User: The J domain of the chaperone DnaJ from Lactobacillus delbrueckii subsp. bulgaricus has a distinctive histidine, the first residue of its conserved His-Pro-Asp motif. What makes a nanobody better against the surface around it?

Target: DYYDVLGVSRDASDAEISKAYRKLAKKYHPDLNHEAGAEEKYKEVNEAYEVLHDPQKRQQYDQFG

Starting nanobody: EVQLVESGGGLVKPGGSLRLSCAASGFTLGNYEEAWFRQAPGKEREFVSAILPGDATDYADSVKGRFTISRDNAKNSLYLQMNSLRAEDTAVYYCAARFLIRRGGRIEMYRVWGQGTLVTVSS

Predicted structure:
């Protein structure tokens, strides 16, 4: 669930989603975090943001999941 | 062909300012992470600043308050305004863009890098 990936509620505002994305993208940034699994988390975080920050994609995701 | 070209580097005295530019061609900036990195002589390439999807910005602690990243969508260009420059800011500065591509249900990432522009901060 993309909301779970970003650690925000399903009714989170765009500002909340953006703030959560920035925190997680920085935490798992592959150039700064070389731990196993960081790259995969970074991919997940970016995928979630791509959908949830776009109003049309978010509406579609909320409807069809 | 996807390309990034940096410009604006040069010699500047400590305390001075420079503005770096990065012109993109073959793709449109703004859809993925765009960033500046730098590499000082004898050191590994290090993160400087990024502008993320949705125009969120981030900065390495060493440059916070002195550097500002920005993007001009009309010119398809990324910028780095560097103020209060210090000797330790001397490096080759690189522009980069990160793409995410979905292939058969998997997400893959890759980066396009510019050639770099040299910034020298010296008396």
């Amino acid at each position: 669930d993309y909301y779970d990936v970003l650690g925000v509620s399903r009714d989170a505002s765009d500002a909340e989603i953006s703030k959560a994305y920035r925190k997680l993208a920085k935490k798992y940034h592959p150039d700064l975090n070389h731990e196993a699994g960081a790259e995969e988390k970074y991919k997940e975080v970016n995928e979630a943001y791509e959908v949830l920050h776009d109003p049309q994609k978010r509406q579609q995701y909320d409807q069809f999941g | 062909e996807v390309q990034l070209v940096e410009s604006g580097g040069g010699l500047v005295k400590p305390g001075g300012s420079l503005r770096l530019s990065c012109a993109a061609s073959g793709f449109t900036l703004g859809n993925y992470e765009e960033a500046w990195f730098r590499q000082a002589p004898g050191k590994e390439r290090e993160f400087v600043s990024a502008i993320l999807p949705g125009d969120a910005t981030d900065y390495a602690d060493s440059v916070k308050g002195r550097f500002t990243i920005s993007r001009d969508n009309a010119k398809n260009s990324l910028y780095l305004q560097m103020n209060s420059l210090r000797a330790e800011d001397t490096a080759v500065y690189y522009c980069a863009a990160r793409f995410l591509i979905r292939r058969g249900g998997r997400i893959e990432m890759y980066r396009v890098w510019g050639q770099g522009t040299l910034v020298t901060v010296s008396s």

Model: Comparing variants offers clues, though every structure here is a computed model and every outcome a prediction drawn from one, with nothing measured. Residues are numbered sequentially along each chain, without an antibody numbering scheme.

User: The first trial makes the change Ile107→His in the binder's CDR3. What happens?

Model: The starting design has no reliable placement on the target, so the partners of Ile107 are unknown. The variant ranks lower. Its placement is also uncertain, leaving no contacts to explain the result.

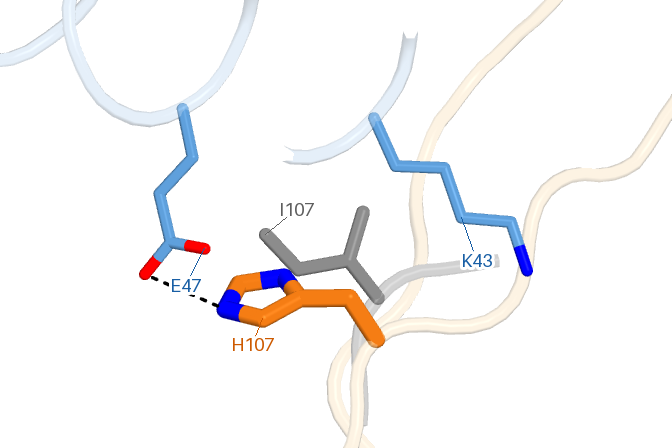
Ile107→His is shown near target Lys43 and Glu47, with the old side chain gray, the new one orange and target residues blue. These views use one predicted model apiece and draw its polar contacts as dashes; the text counts only contacts that most of the models share.

User: What about Leu52→Ile in CDR2?

Model: Leu52 has no trustworthy contacts either. Computed binding goes down. Isoleucine branches closer to the backbone, but the model is too unsettled to show whether that matters.

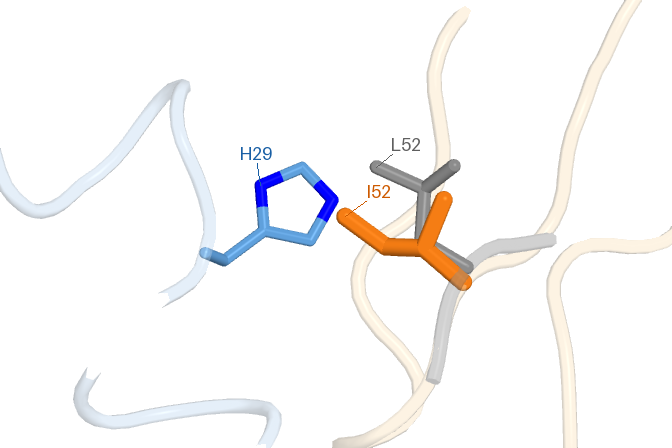
Leu52→Ile is shown near target His29, with the old binder laid onto the new pose.

User: And Ala56→Leu, in the same loop?

Model: What Ala56 touches is likewise unclear. The larger side chain is predicted to be deleterious, and the binder still finds no dependable position.

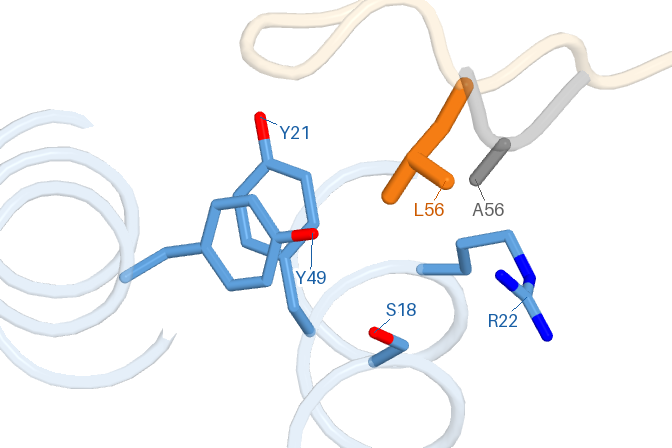
Ala56→Leu appears with target Ser18, Tyr21, Arg22 and Tyr49.

User: How do Glu33→Ile, Thr57→Asp and Glu108→Val fare together?

Model: These sit in CDR1, CDR2 and CDR3 respectively, all without assignable partners. The combination is a poorer predicted binder. Its pose remains uncertain and no single change can be blamed, so the starting design stays.

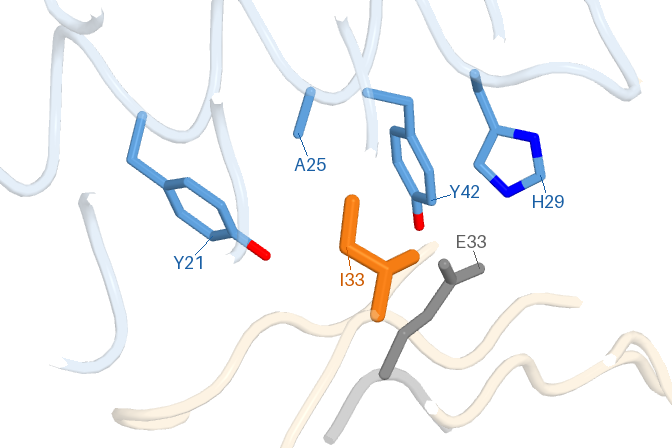
Glu33→Ile appears with target Tyr21, Ala25, His29 and Tyr42.

User: What does Asp58→Leu do in CDR2?

Model: Asp58 cannot be placed against the target with any certainty. With leucine, computed binding goes up sharply. The complex now has a well-defined pose, in which Leu58 rests against target Lys26, His29 and Leu32. The lysine's hydrocarbon stem, the histidine ring and the leucine probably form a patch that suits a nonpolar group better than a carboxylate, which is costly to take out of water. This becomes the best design so far.

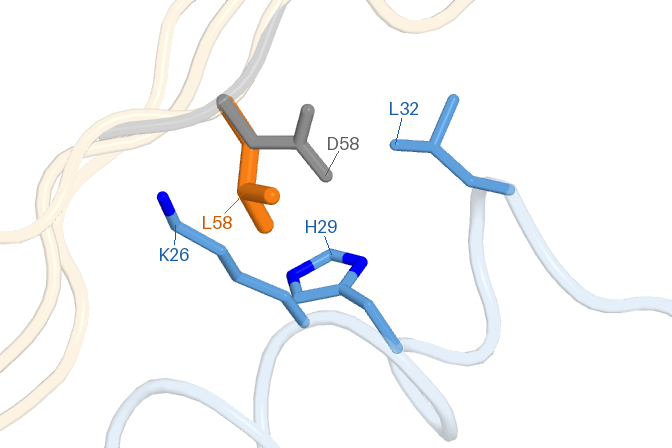
Asp58→Leu appears with target Lys26, His29 and Leu32, with the old binder laid onto the new pose.

User: Building on that, what about Pro53→Val in CDR2?

Model: Pro53 lies against target Tyr21 and Tyr49. The change is predicted to be neutral. Valine keeps the Tyr49 contact and makes a backbone hydrogen bond to Tyr21, while binder Phe47 and Arg98 lose their packing against target His29 and Tyr42, respectively. Gains and losses may cancel, and proline stays.

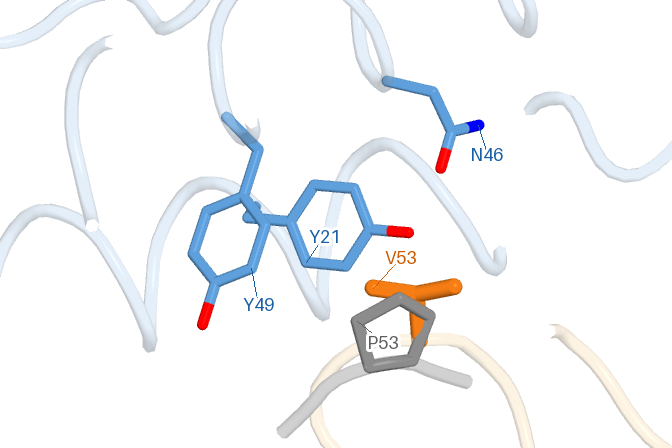
Pro53→Val is drawn with target Tyr21, Asn46 and Tyr49.

User: How does Ile107→Glu compare?

Model: In this pose Ile107 leans on target Glu47. The variant ranks lower and is dropped. Glu107 makes a backbone hydrogen bond to target Lys43 but brings a negative charge close to Glu47, and the same Phe47 and Arg98 contacts vanish. Since the neutral Pro53→Val also loses those, repulsion is the likelier cause.

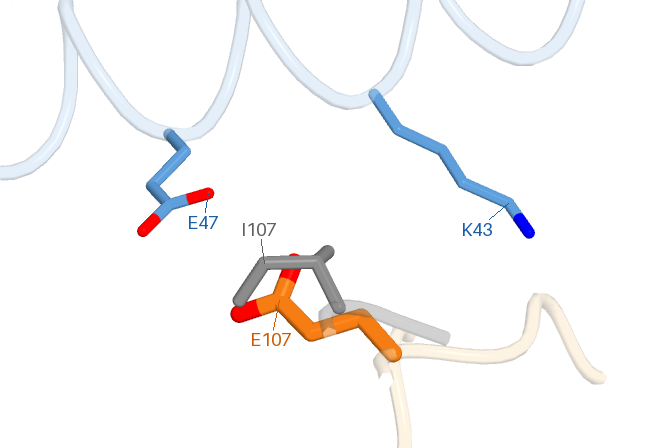
Ile107→Glu is drawn with target Lys43 and Glu47.

User: And Gly54→Ala in CDR2?

Model: Gly54 only grazes target Arg22 and Tyr49. Alanine is predicted to be beneficial. It settles against target Tyr21 and Arg22, and binder Leu52 gains contact with target His29. The added methyl group plausibly fills a small gap, and may also steady the loop, since alanine permits fewer backbone shapes than glycine. Ala54 joins Leu58 in the best design so far.

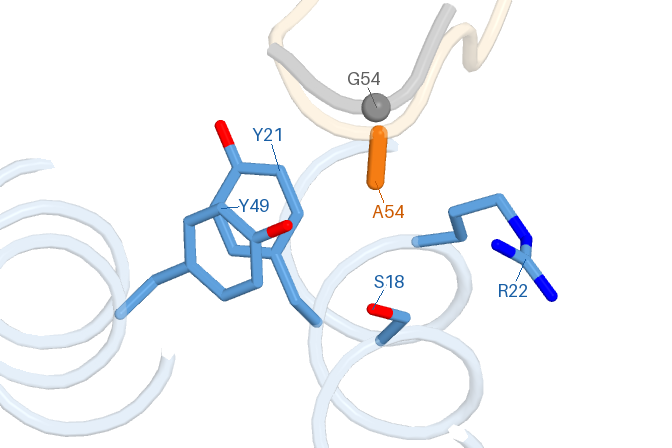
Gly54→Ala is drawn with target Ser18, Tyr21, Arg22 and Tyr49.

User: What happens with Ile107→Asp?

Model: Ile107 now touches target Lys43 and Glu47, with a backbone hydrogen bond to Lys43. Computed binding goes down, so isoleucine stays. Aspartate keeps the hydrogen bond but loses the packing and sits near Glu47, while binder Leu100 parts from target Asn46. As with glutamate, neighboring negative charges probably repel.

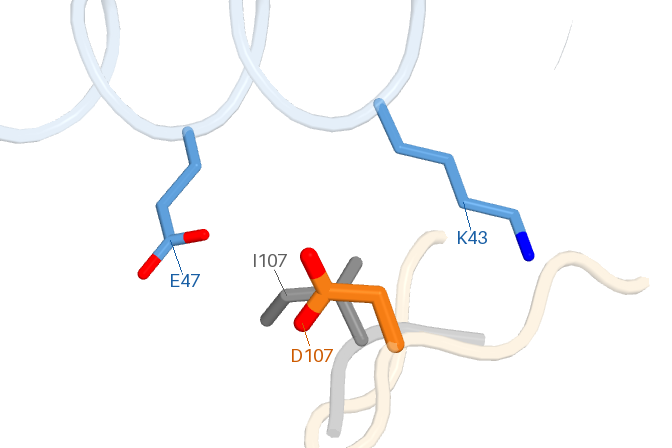
Ile107→Asp is shown beside target Lys43 and Glu47.

User: What about Pro53→Thr and Tyr59→Gly in CDR2, with Arg111→Trp in CDR3?

Model: Pro53 contacts target Tyr21 and Tyr49, Tyr59 brushes target Leu32, and Arg111 forms a salt bridge with target Asp31. The trio is predicted to be deleterious and is set aside. Thr53 hydrogen-bonds to Tyr21 and still meets Tyr49, but Trp111 hardly reaches Asp31. Binder Leu52 loses target His29, and binder Ala56 and Leu58 lose target Lys26. Binder Tyr32 gains contact with target Glu50, while binder Arg106 nears the similarly charged target Lys43. The missing salt bridge and looser CDR2 could both contribute, but this trial cannot separate them.

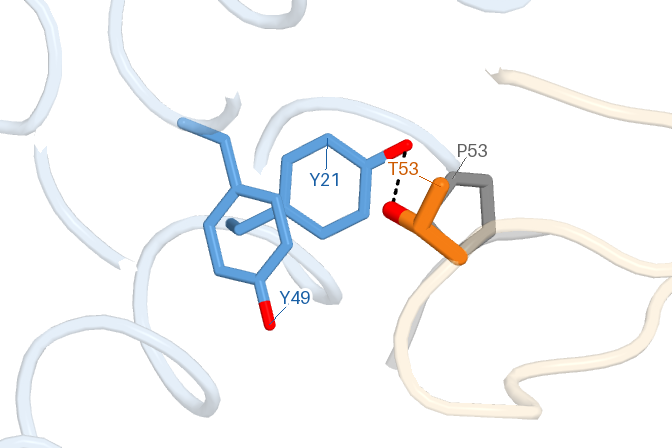
Pro53→Thr is shown beside target Tyr21 and Tyr49.

User: How does Glu33→Thr fare in CDR1?

Model: Glu33 hydrogen-bonds to target His29 and Tyr42 and lies against His29, though its charge is close to target Asp31. The variant is a far poorer predicted binder, so glutamate stays. Threonine still touches His29 and bonds to Tyr42, but the hydrogen bond to His29 is gone. That bond seems to be worth more than relief from the nearby negative charge.

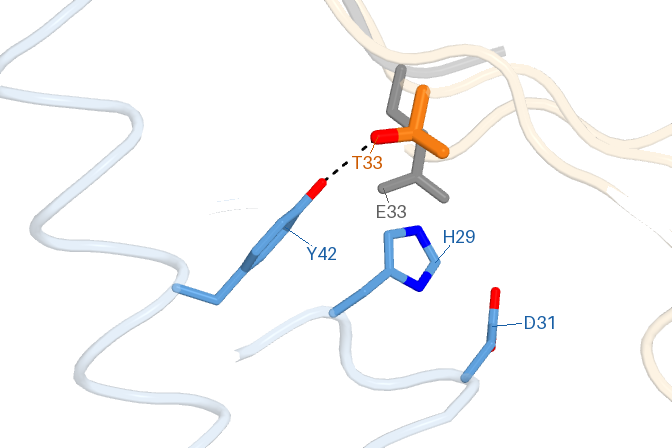
Glu33→Thr appears with target His29, Asp31 and Tyr42.

User: And Leu58→Ser?

Model: Leu58 covers target Lys26, His29 and Leu32. Serine ranks lower and is not kept. It makes only glancing contact with Lys26 and Leu32. Elsewhere, binder Leu52 gains target Tyr42 and binder Leu100 loses target Asn46. Like aspartate, serine is probably too short and polar for this patch.

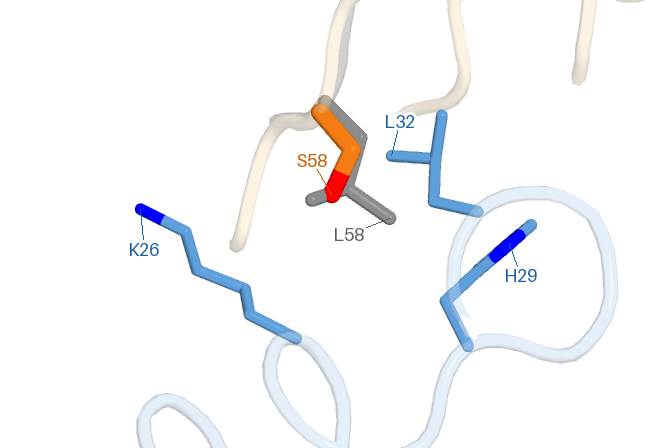
Leu58→Ser appears with target Lys26, His29 and Leu32.

User: What comes of combining Glu34→Ile, Ala56→Ser and Ile107→Thr?

Model: Glu34, in CDR1, has no consistent target partner. Ala56 touches target Arg22 and Lys26, and Ile107 holds target Lys43 and Glu47. Computed binding is essentially unchanged, and none is carried forward. Ile34 also lacks a partner, Ser56 retains only Arg22, and Thr107 keeps isoleucine's contacts while adding a hydrogen bond to Glu47. The changes may each matter little, or may offset one another.

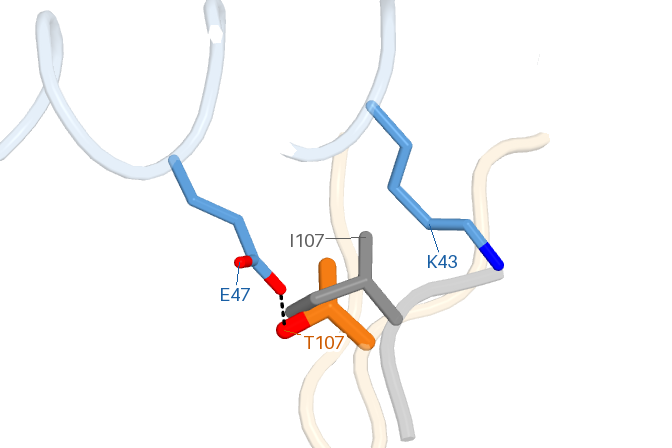
Ile107→Thr is drawn with target Lys43 and Glu47.

User: What about Glu34→Met, with Leu100→Phe and Arg106→Thr in CDR3?

Model: Of the three old residues, only Leu100 has a steady contact, with target Asn46. This variant is a better predicted binder. Phe100 spans target Tyr42, Lys43 and Asn46, while Met34 and Thr106 make no lasting contact. The broad ring may cover this helix more fully, but the other changes remove charges and could act indirectly, so the credit belongs to the set. All three enter the best design so far.

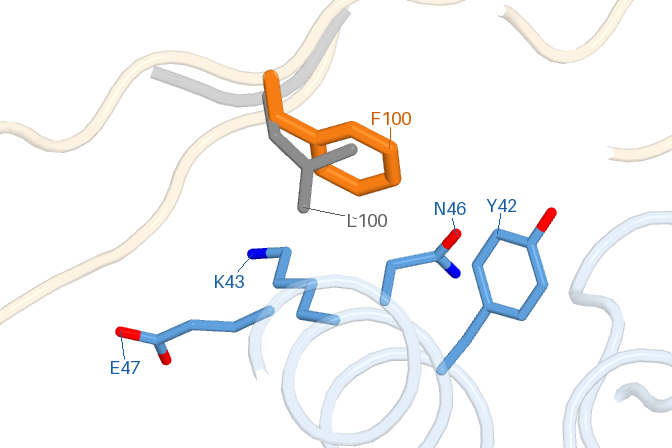
Leu100→Phe is drawn with target Tyr42, Lys43, Asn46 and Glu47.

User: From there, how do Leu58→Val, Phe100→Leu and Glu108→Gly do?

Model: Leu58 sits on target Lys26, His29 and Leu32, Phe100 on target Tyr42, Lys43 and Asn46, and Glu108 just skims Lys43. The combination ranks far lower and is discarded. Val58 keeps the same partners, but Leu100 reaches only Asn46 and Gly108 has no stable contact.

Binder Phe47 gains target His29, and binder Leu52 and Ile107 gain target Tyr42. However, CDR3 loses the packing of Arg98 on Tyr42, the salt bridge from Arg102 to target Glu47 and the backbone bond from Ile107 to Lys43. A smaller side chain and a flexible glycine may together unsettle that loop, though no change is isolated.

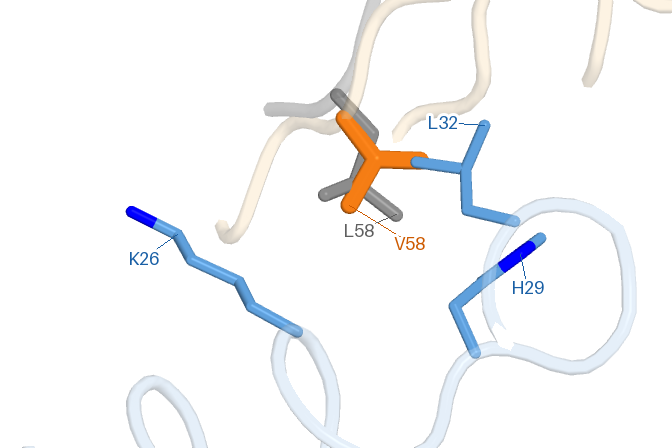
Leu58→Val is shown beside target Lys26, His29 and Leu32.

User: What does Glu33→Gln do?

Model: Glu33 still hydrogen-bonds to target His29 and Tyr42, close to Asp31. The amide is predicted to be deleterious, so glutamate remains. Gln33 bonds to target Tyr42 and Asn46 and rests on Tyr42, leaving His29. Binder Ala54 also loses target Tyr21, and binder Arg98 loses Tyr42. Glutamine has about the reach of glutamate, yet loses the His29 bond as threonine does, which suggests that the carboxylate itself matters.

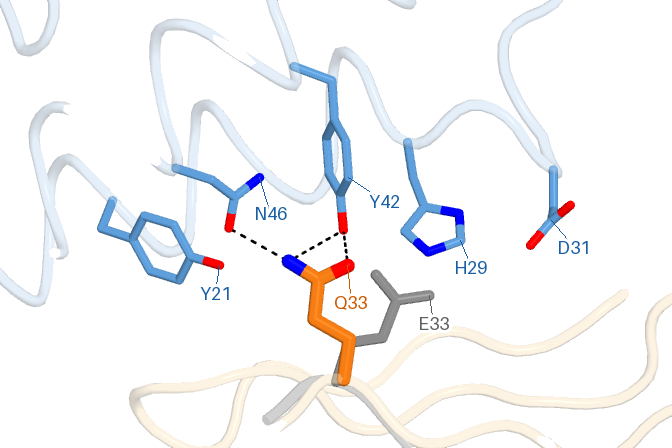
Glu33→Gln is shown with target Tyr21, His29, Asp31, Tyr42 and Asn46.

User: And Ile107→Arg?

Model: Ile107 lies against target Lys43 and Glu47, with its backbone bond to Lys43. Arginine ranks about level and is not adopted. It keeps that bond and the Glu47 contact and forms a salt bridge with target Glu50, while binder Glu108 pairs with Lys43. However, binder Phe100 loses target Tyr42. Surface salt bridges often add little because water competes for the charges, which may apply here.

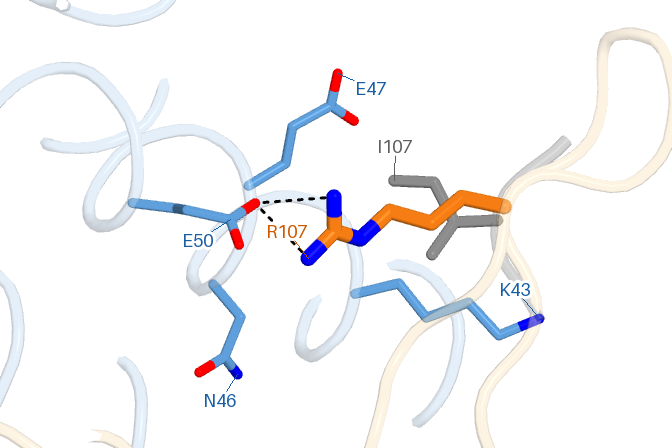
Ile107→Arg appears with target Lys43, Asn46, Glu47 and Glu50.

User: What about Ile107→Thr by itself?

Model: Isoleucine starts with the same contacts to target Lys43 and Glu47. The change is predicted to be neutral, and isoleucine stays. Threonine retains only the backbone bond to Lys43, and binder Phe100 again loses target Tyr42. Side-chain packing at position 107 therefore seems to contribute little.

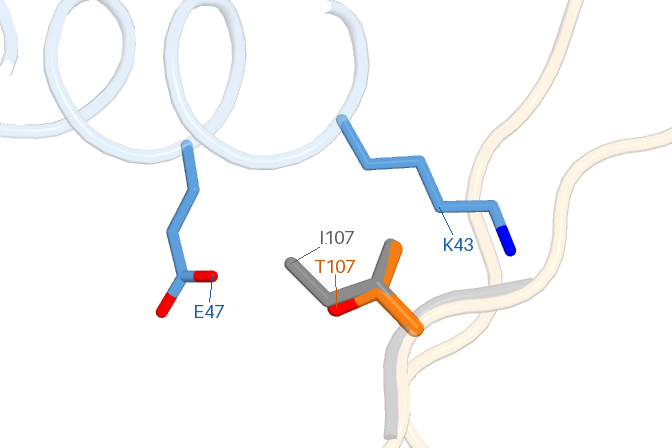
Ile107→Thr appears beside target Lys43 and Glu47.

User: Which design ranks highest overall?

Model: It carries Glu34→Met, Gly54→Ala, Asp58→Leu, Leu100→Phe and Arg106→Thr. It is a far better predicted binder than the start, and its interface is modelled with confidence.

Its sequence: EVQLVESGGGLVKPGGSLRLSCAASGFTLGNYEMAWFRQAPGKEREFVSAILPADATLYADSVKGRFTISRDNAKNSLYLQMNSLRAEDTAVYYCAARFFIRRGGTIEMYRVWGQGTLVTVSS

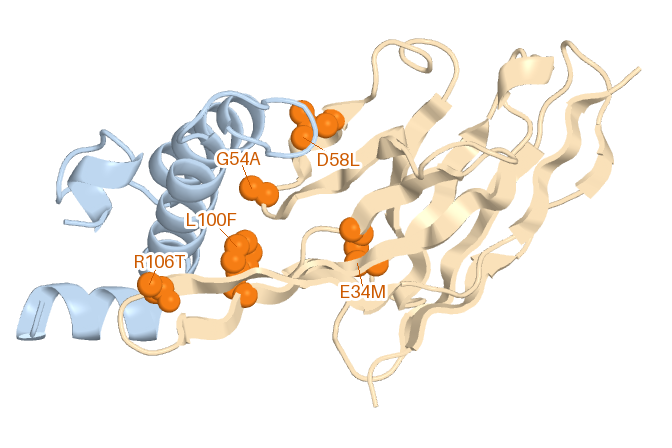
The whole final complex shows the target in pale blue and the binder in pale orange, with side chains that differ from the start as orange spheres.

User: So what does this target want from a binder?

Model: Around target His29, the predictions favor binder Leu58 on the nonpolar patch that includes Lys26 and Leu32, and binder Glu33 hydrogen-bonding to both His29 and Tyr42. Compact nonpolar CDR2 residues, Pro53, Ala54 and Ala56, line the target helix bearing Tyr21, Arg22 and Lys26.

In CDR3, Phe100 and Met109 cover target Tyr42 and Lys43, although phenylalanine is favored only as part of a group and Met109 is never varied. Arginines meet the target's acids in the model, with binder Arg98 and Arg111 at Asp31 and binder Arg102 at Glu47. Binder position 107 makes a backbone bond and accepts isoleucine, threonine or arginine.

The predictions argue against an acid at binder position 107, a short polar residue at 58, glycine at 54, and replacements at 33 that give up the hydrogen bond to target His29.